User: How does this 93-residue minibinder sit on its target, a response regulatory domain-containing protein from Halobacteriovorax?

Target: MTKKILLLDDEEGLLDLLGDFVEDMGHEVELFSNPIAALESYKNASDDYKMIITDHTMPELSGLSLISQVRETNKEIPCILTSGTAFDEIESLTSSDANFYYLKKPYKKVNLQELLDKINC

Starting binder: QKKIDFKEFLRDILSALKKIVKKAEDSEDPDEVKELLDEIFDKAWEIYAVYQQMKNNSDPNGDIEELYKEFLKMIKALFKKLDKLLKEREKKQ

Predicted starting complex, target first:
């Protein structure tokens, strides 16, 4: 049974489309539009996931806050944060967490592909 | 004051998407079809970016949002169509 990518973005139309792109790149994906539900699913079945891709700006729980909670129990799972704007915490995390990655929105399909290939999942 | 006409923008997007699809249907080269799939992905981001600029404008009936959602659904359908074509071209090679 292959592990899947947890893909989280509260923009449902974009989420659905990105899911298709990630599947085209050869990965099984589970889609979440609600960050609380995504975090609960991860906590209940963390062994099912090989990577987290999450948007940052979402109601109720930001992407960074979700990643921070994941890091309480898993320092190694690759986490890709996507955001329309960069901010200082991203630069700090990129330097201090070898498994944290950032993609600025908008990004090209090739940029996501190259990052997924680099992570070797 | 500059005002983006979302309907005019989407007409231009539709024209570009029709060209992409026709080119993919006419192509025997899987690498060309892969590039055309990347162009469809780029169009999705263009629609998203313009919509984000406009959603702070008044949209009392939800007309702008409805058009946006319709176009993202069309993009998804076209992506699936071209992905199917790509797989058919790869089998012939």
């Amino acid at each position: 049974m292959t592990k899947k990518i947890l893909l989280l973005d509260d923009e449902e139309g974009l989420l659905d489309l990105l899911g298709d792109f990630v599947e085209d790149m050869g990965h099984e994906v589970e889609l979440f539009s609600n960050p609380i539900a995504a975090l609960e699913s991860y906590k209940n079945a963390s062994d099912d996931y090989k990577m987290i891709i999450t948007d940052h700006t979402m109601p109720e729980l930001s992407g960074l806050s979700l990643i921070s909670q994941v890091r309480e129990t898993n320092k190694e799972i690759p986490c890709i944060l996507t955001s329309g704007t960069a901010f200082d915490e991203i630069e700090s995390l990129t330097s201090s967490d070898a498994n944290f990655y950032y993609l600025k929105k908008p990004y090209k399909k090739v940029n996501l592909q190259e990052l997924l290939d680099k992570i070797n999942c | 004051q500059k005002k983006i006409d979302f309907k005019e923008f989407l007409r231009d997007i539709l024209s570009a998407l029709k060209k992409i699809v026709k080119k993919a249907e006419d192509s025997e080269d899987p690498d060309e079809v892969k590039e055309l799939l990347d162009e469809i992905f780029d169009k999705a981001w263009e629609i998203y970016a313009v919509y984000q600029q406009m959603k702070n404008n008044s949209d009392p009936n939800g007309d702008i949002e409805e058009l946006y959602k319709e176009f993202l659904k069309m993009i998804k359908a076209l992506f699936k169509k071209l992905d199917k074509l790509l797989k058919e071209r790869e089998k012939k090679q």

Reply: The binder's second and third helices make the contacts. On the second, Phe41 and Trp45 cover the target's Leu14, Leu18, Phe21 and Lys105–Lys109 stretch. On the third, Leu72, Ile75 and Phe79 lie along the target's Gly13, Leu17 and Phe21, while lysines pair with its Asp16, Asp20 and Asp24. All structures and binding effects here are computed, not measured.

User: Each round mutates the template, the best binder so far. Would D38R outcompete the starting design?

Reply: No, it is predicted to lose. The binder's Asp38 grazes the target's Lys109, and with arginine no reliable pose emerges. Repulsion between positive charges is a possible cause.

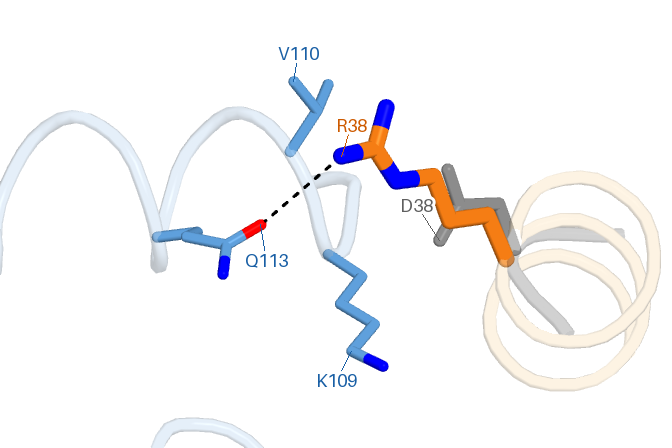
D38R near the target's Lys109, Val110 and Gln113, with the old side chain gray, the new one orange and target residues blue. Only one of the repeated predictions is pictured each time, with dashes for its possible hydrogen bonds; the text follows the consensus of the predictions, so the two can differ.

User: Does L85I compromise binding?

Reply: No, it is predicted to match the template, which stays. Neither side chain makes lasting contact with the target.

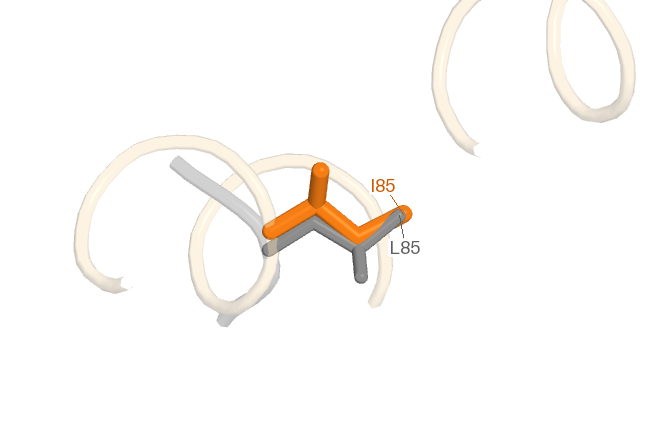
L85I, with no target residue close enough to draw.

User: Is D38N/Y48F/K76R worth pursuing?

Reply: Not for binding, which is predicted to be unchanged. The binder's Asn38 and Phe48 keep their predecessors' contacts. Arg76 adds packing against the target's Leu17 and Asp20, but Tyr68 loses its hydrogen bond to the target's Glu11. Gains and losses may cancel.

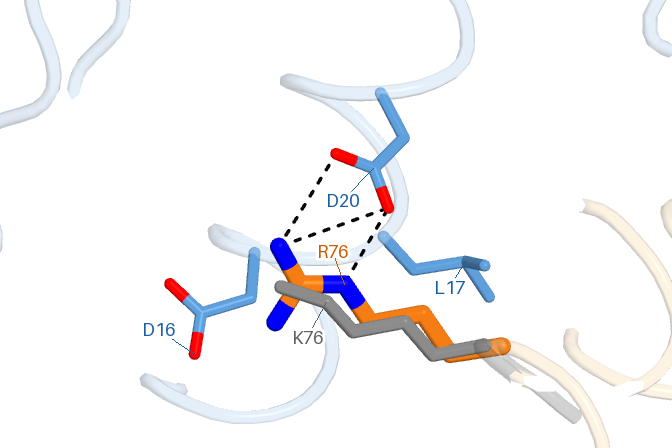
K76R beside the target's Asp16, Leu17 and Asp20.

User: Imagine the template with F79L/D83E. How would its affinity compare?

Reply: Predicted affinity is comparable. Leucine gives up Phe79's packing on the target's Phe21, Asp24 and Lys109, while Glu83 escapes Asp83's like-charge encounter with the target's Asp24. That relief might offset the lost packing.

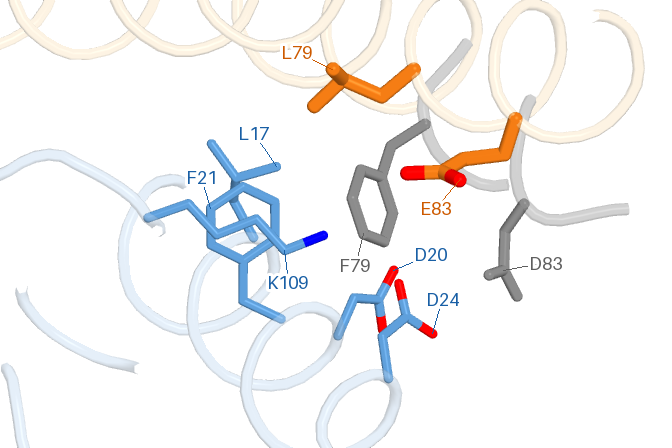
F79L/D83E with the target's Leu17, Asp20, Phe21, Asp24 and Lys109.

User: Does K80H bind more tightly?

Reply: No, just as tightly in the prediction. Histidine replaces a salt bridge to the target's Asp20 with a hydrogen bond and packing, apparently an even trade.

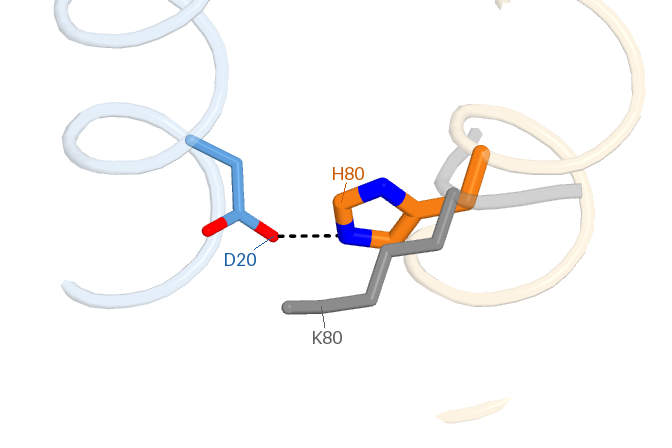
K80H beside the target's Asp20.

User: Would Y68V outcompete the template?

Reply: No, it is expected to lose. The binder's Tyr68 rests against the target's Glu11 and hydrogen-bonds to it. Valine is shorter and lacks the hydroxyl, which may be why no dependable pose is found.

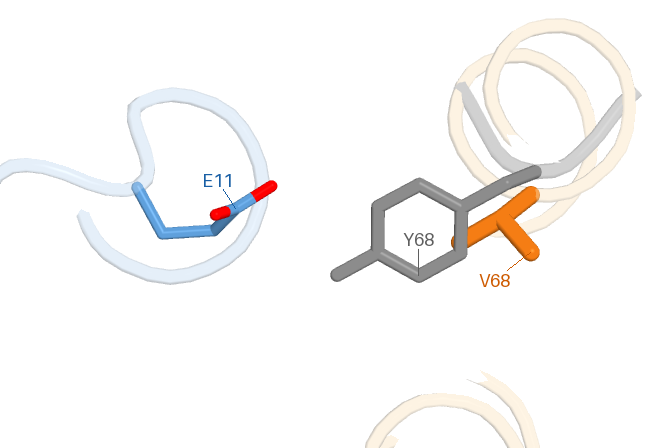
Y68V near the target's Glu11.

User: Does Y48W compromise binding?

Reply: No, it is a predicted improvement and becomes the template. The binder's Tyr48 packs against the target's Glu11 and Leu14. Tryptophan instead hydrogen-bonds to Glu11 and reaches the target's Lys105 and Pro106. Its larger ring, carrying an NH donor, seems suited to linking these loops.

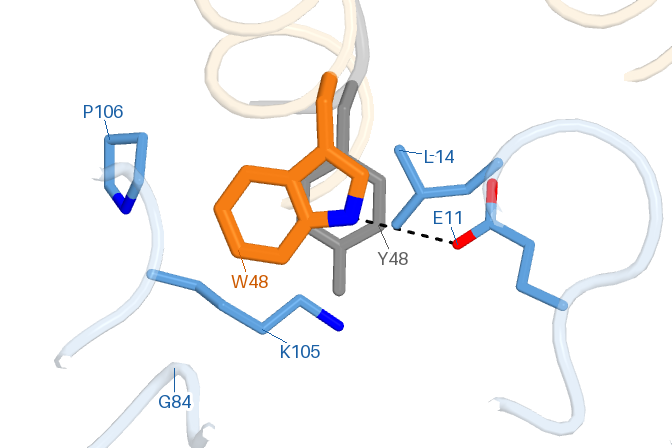
Y48W among the target's Glu11, Leu14, Gly84, Lys105 and Pro106.

User: Is A44N/K80I worth pursuing?

Reply: No, predicted binding is worse. The binder's Asn44 presses a polar amide against the target's hydrophobic Leu17, and Ile80 forfeits the salt bridge to the target's Asp20. Either could be responsible.

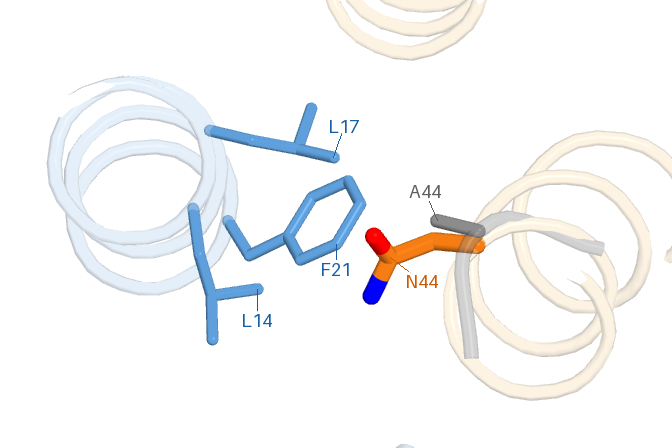
A44N near the target's Leu14, Leu17 and Phe21.

User: How would affinity compare with F41M/Y68W/F79R?

Reply: Predicted affinity is far lower. The binder's Met41 loses the target's Tyr107–Lys109 stretch, though Trp68 keeps the bond to its Glu11. Arg79 pairs with the target's Asp20 and Asp24, but leaves Phe21 and approaches the positive Lys109. The binder's Lys76 and Lys80 also lose their bridges to Asp20. New charge pairs apparently cannot cover these losses.

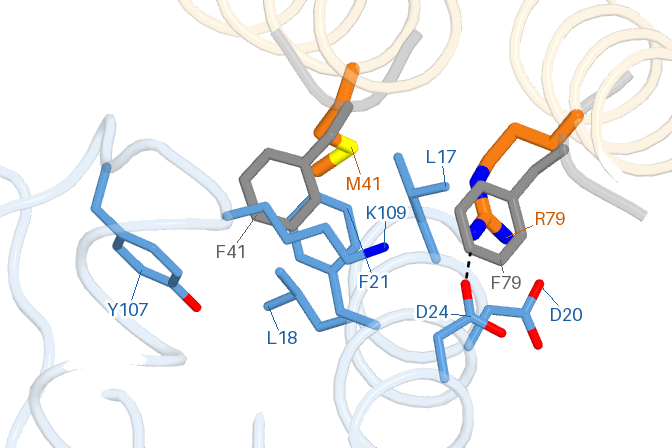
F79R and F41M with the target's Leu17, Leu18, Asp20, Phe21, Asp24, Tyr107 and Lys109.

User: Does K76R alone bind more tightly?

Reply: Yes, more tightly by prediction, and it joins the template. Here the binder's Lys76 touches the target's Leu17 and pairs with Asp20. Arginine bridges both Asp16 and Asp20 and packs against them and Leu17, probably helped by its broad guanidinium group. In round 3, companion mutations or the older template may have masked this benefit.

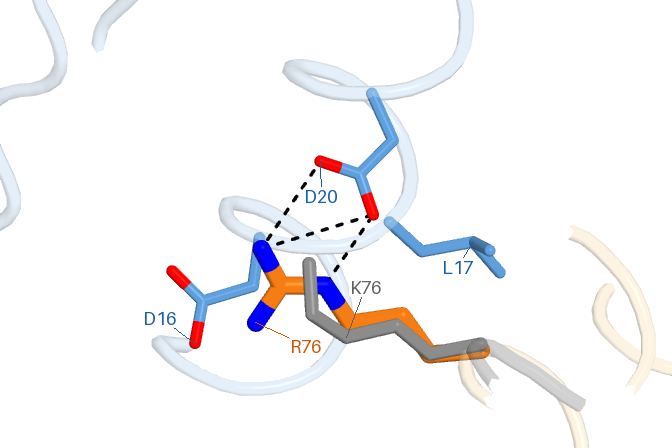
K76R with the target's Asp16, Leu17 and Asp20.

User: Would L72I/I75Y/F79M outcompete the template?

Reply: No, it is predicted to lose heavily, with no trustworthy pose. The original residues line the target's helix from Gly13 to Asp24. Tyrosine may crowd the target's Leu17, but the mutations' effects cannot be separated.

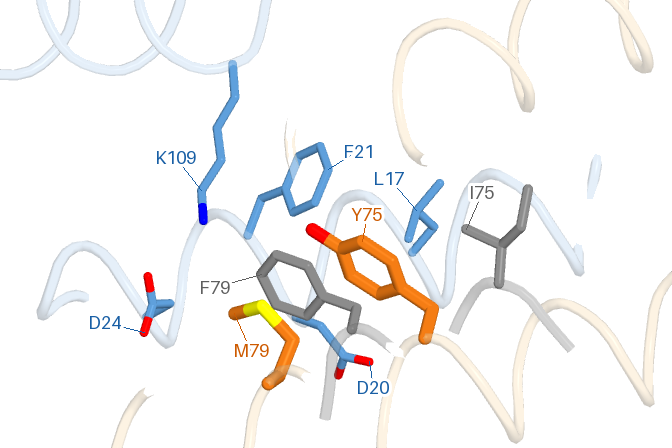
F79M and I75Y near the target's Leu17, Asp20, Phe21, Asp24 and Lys109.

User: Does F41D compromise binding?

Reply: Yes, according to the prediction. The binder's Phe41 nestles among the target's Leu18, Phe21 and Tyr107–Lys109. Aspartate touches Lys108 and bonds to Lys109's backbone, but abandons the hydrophobic residues. New polar contacts elsewhere do not seem to repay that.

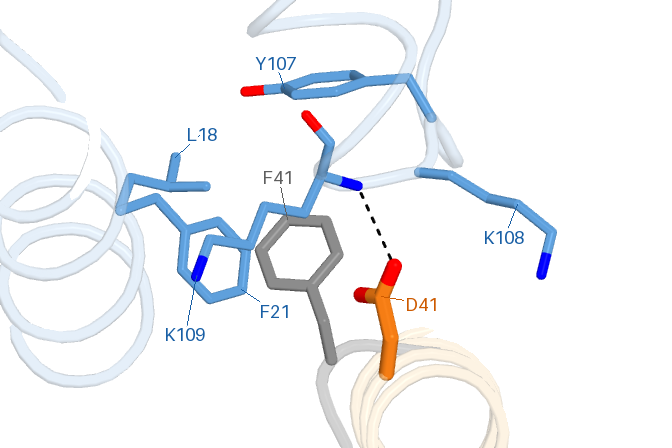
F41D with the target's Leu18, Phe21, Tyr107, Lys108 and Lys109.

User: Is L72F/R76K/F79L worth pursuing?

Reply: No, predicted binding is far worse. The binder's Phe72 gains the target's Leu17, but Lys76 packs less widely than arginine, and Leu79 loses the target's Asp20, Phe21 and Asp24. Undoing K76R probably contributes. F79L is tolerated in round 4, so blaming it alone would be unsafe.

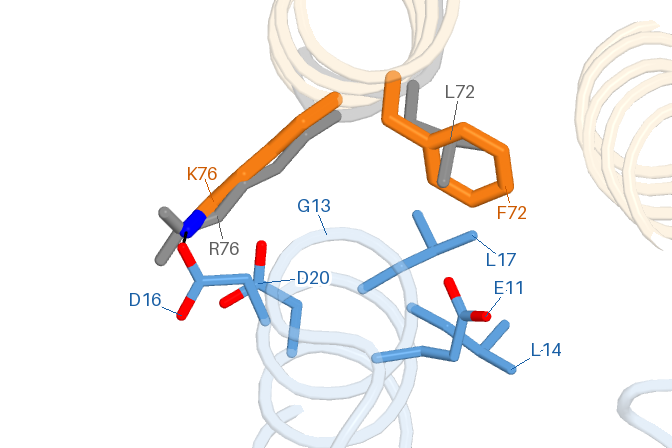
R76K and L72F with the target's Glu11, Gly13, Leu14, Asp16, Leu17 and Asp20.

User: How would affinity compare with L37M/W45M/E65R?

Reply: Predicted affinity is higher, so all three enter the template. The binder's Met45 keeps the target's Leu14, Pro106 and Tyr107, losing Trp45's contact with Lys105 and hydrogen bond to Tyr107's backbone. Meanwhile the binder's Trp48 gains Leu14, Ala49 gains Pro106, and Asp42 trades its Lys108 salt bridge for a bond to Lys109's backbone. Flexible methionine may let these neighbors settle closer. However, Met37 also brushes the target's Phe21 and Asp24, and Arg65, though making no stable contact, changes the charge, so the credit is unresolved.

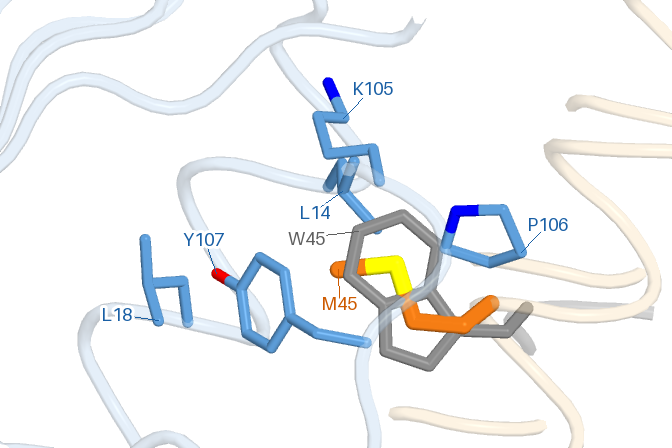
W45M with the target's Leu14, Leu18, Lys105, Pro106 and Tyr107.

User: Does D83K/K92N bind more tightly?

Reply: Yes, it is modelled to, and both mutations carry forward. The binder's Lys83 turns a like-charge encounter with the target's Asp24 into a salt bridge. That is the likely reason, since position 92 makes no lasting contact either way, but neither mutation is tested alone.

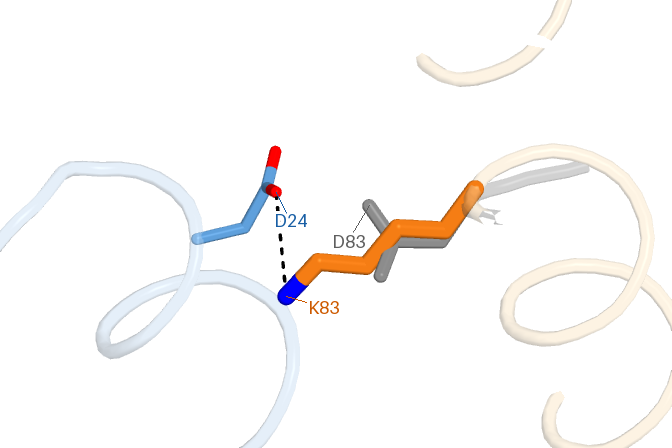
D83K beside the target's Asp24.

User: Would K34R outcompete the template?

Reply: Plausibly not; they are predicted to be evenly matched. Arginine forms a salt bridge to the target's Asp24 that Lys34 lacks. That aspartate already pairs with the binder's Lys83, so another partner may add little.

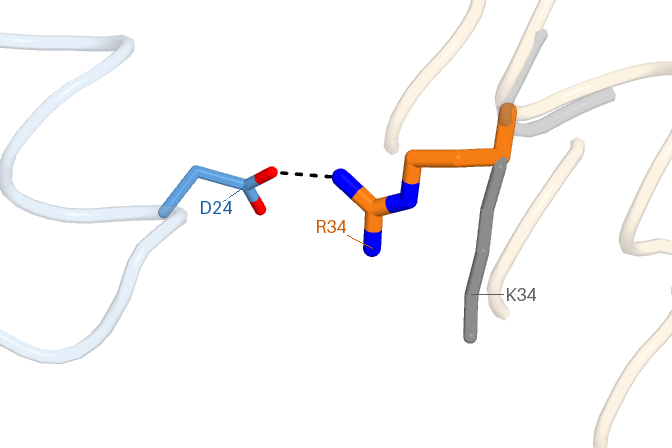
K34R beside the target's Asp24.

User: Does L85I compromise binding on this template?

Reply: No, it is again a predicted match. The binder's position 85 still has no sustained target contact, and leucine stays.

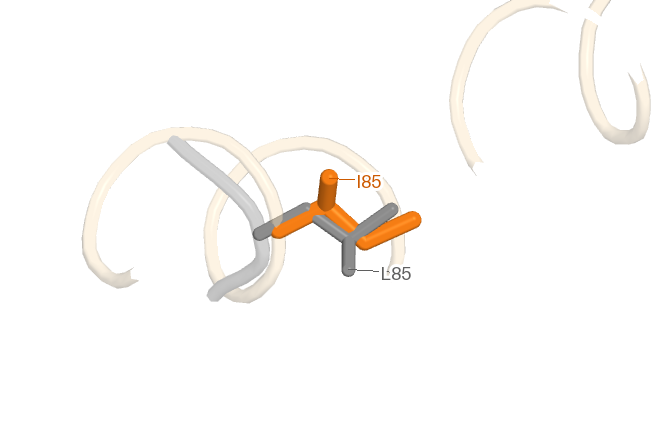
L85I, with no target residue within drawing range.

User: Which design is best overall?

Reply: The one carrying L37M/W45M/Y48W/E65R/K76R/D83K/K92N. It has a confidently modelled interface and is predicted to bind far better than the start.

Final binder: QKKIDFKEFLRDILSALKKIVKKAEDSEDPDEVKELMDEIFDKAMEIWAVYQQMKNNSDPNGDIRELYKEFLKMIRALFKKLKKLLKEREKNQ

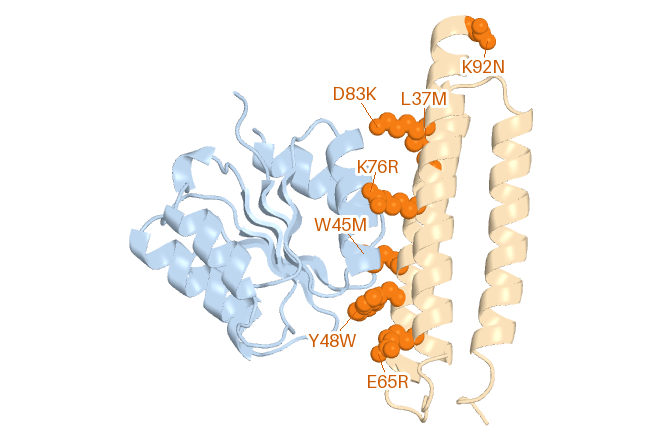
The final complex, with the target pale blue, the binder pale orange and side chains differing from the start as orange spheres.

User: What does this target want from a binder?

Reply: The predictions favor a hydrophobic center with matched polar edges. On the binder's second helix, that means phenylalanine at 41 against the target's Phe21 and Tyr107–Lys109, and tryptophan at 48 against its Leu14, Lys105 and Pro106, with methionine fitting at 45. On the third, Leu72, Ile75 and Phe79 supply the packing, though they are only ever changed in combinations, and Tyr68 offers a long hydrogen-bond donor to the target's Glu11.

Positive residues suit the target's acidic helix: arginine at 76 for Asp16 and Asp20, and probably lysine at 83 for Asp24. Near the target's Lys108 and Lys109, the binder retains acidic Asp38 and Asp42.

The predictions argue against arginine at 38, aspartate at 41, valine at 68, and trading hydrophobic packing for extra charge pairs.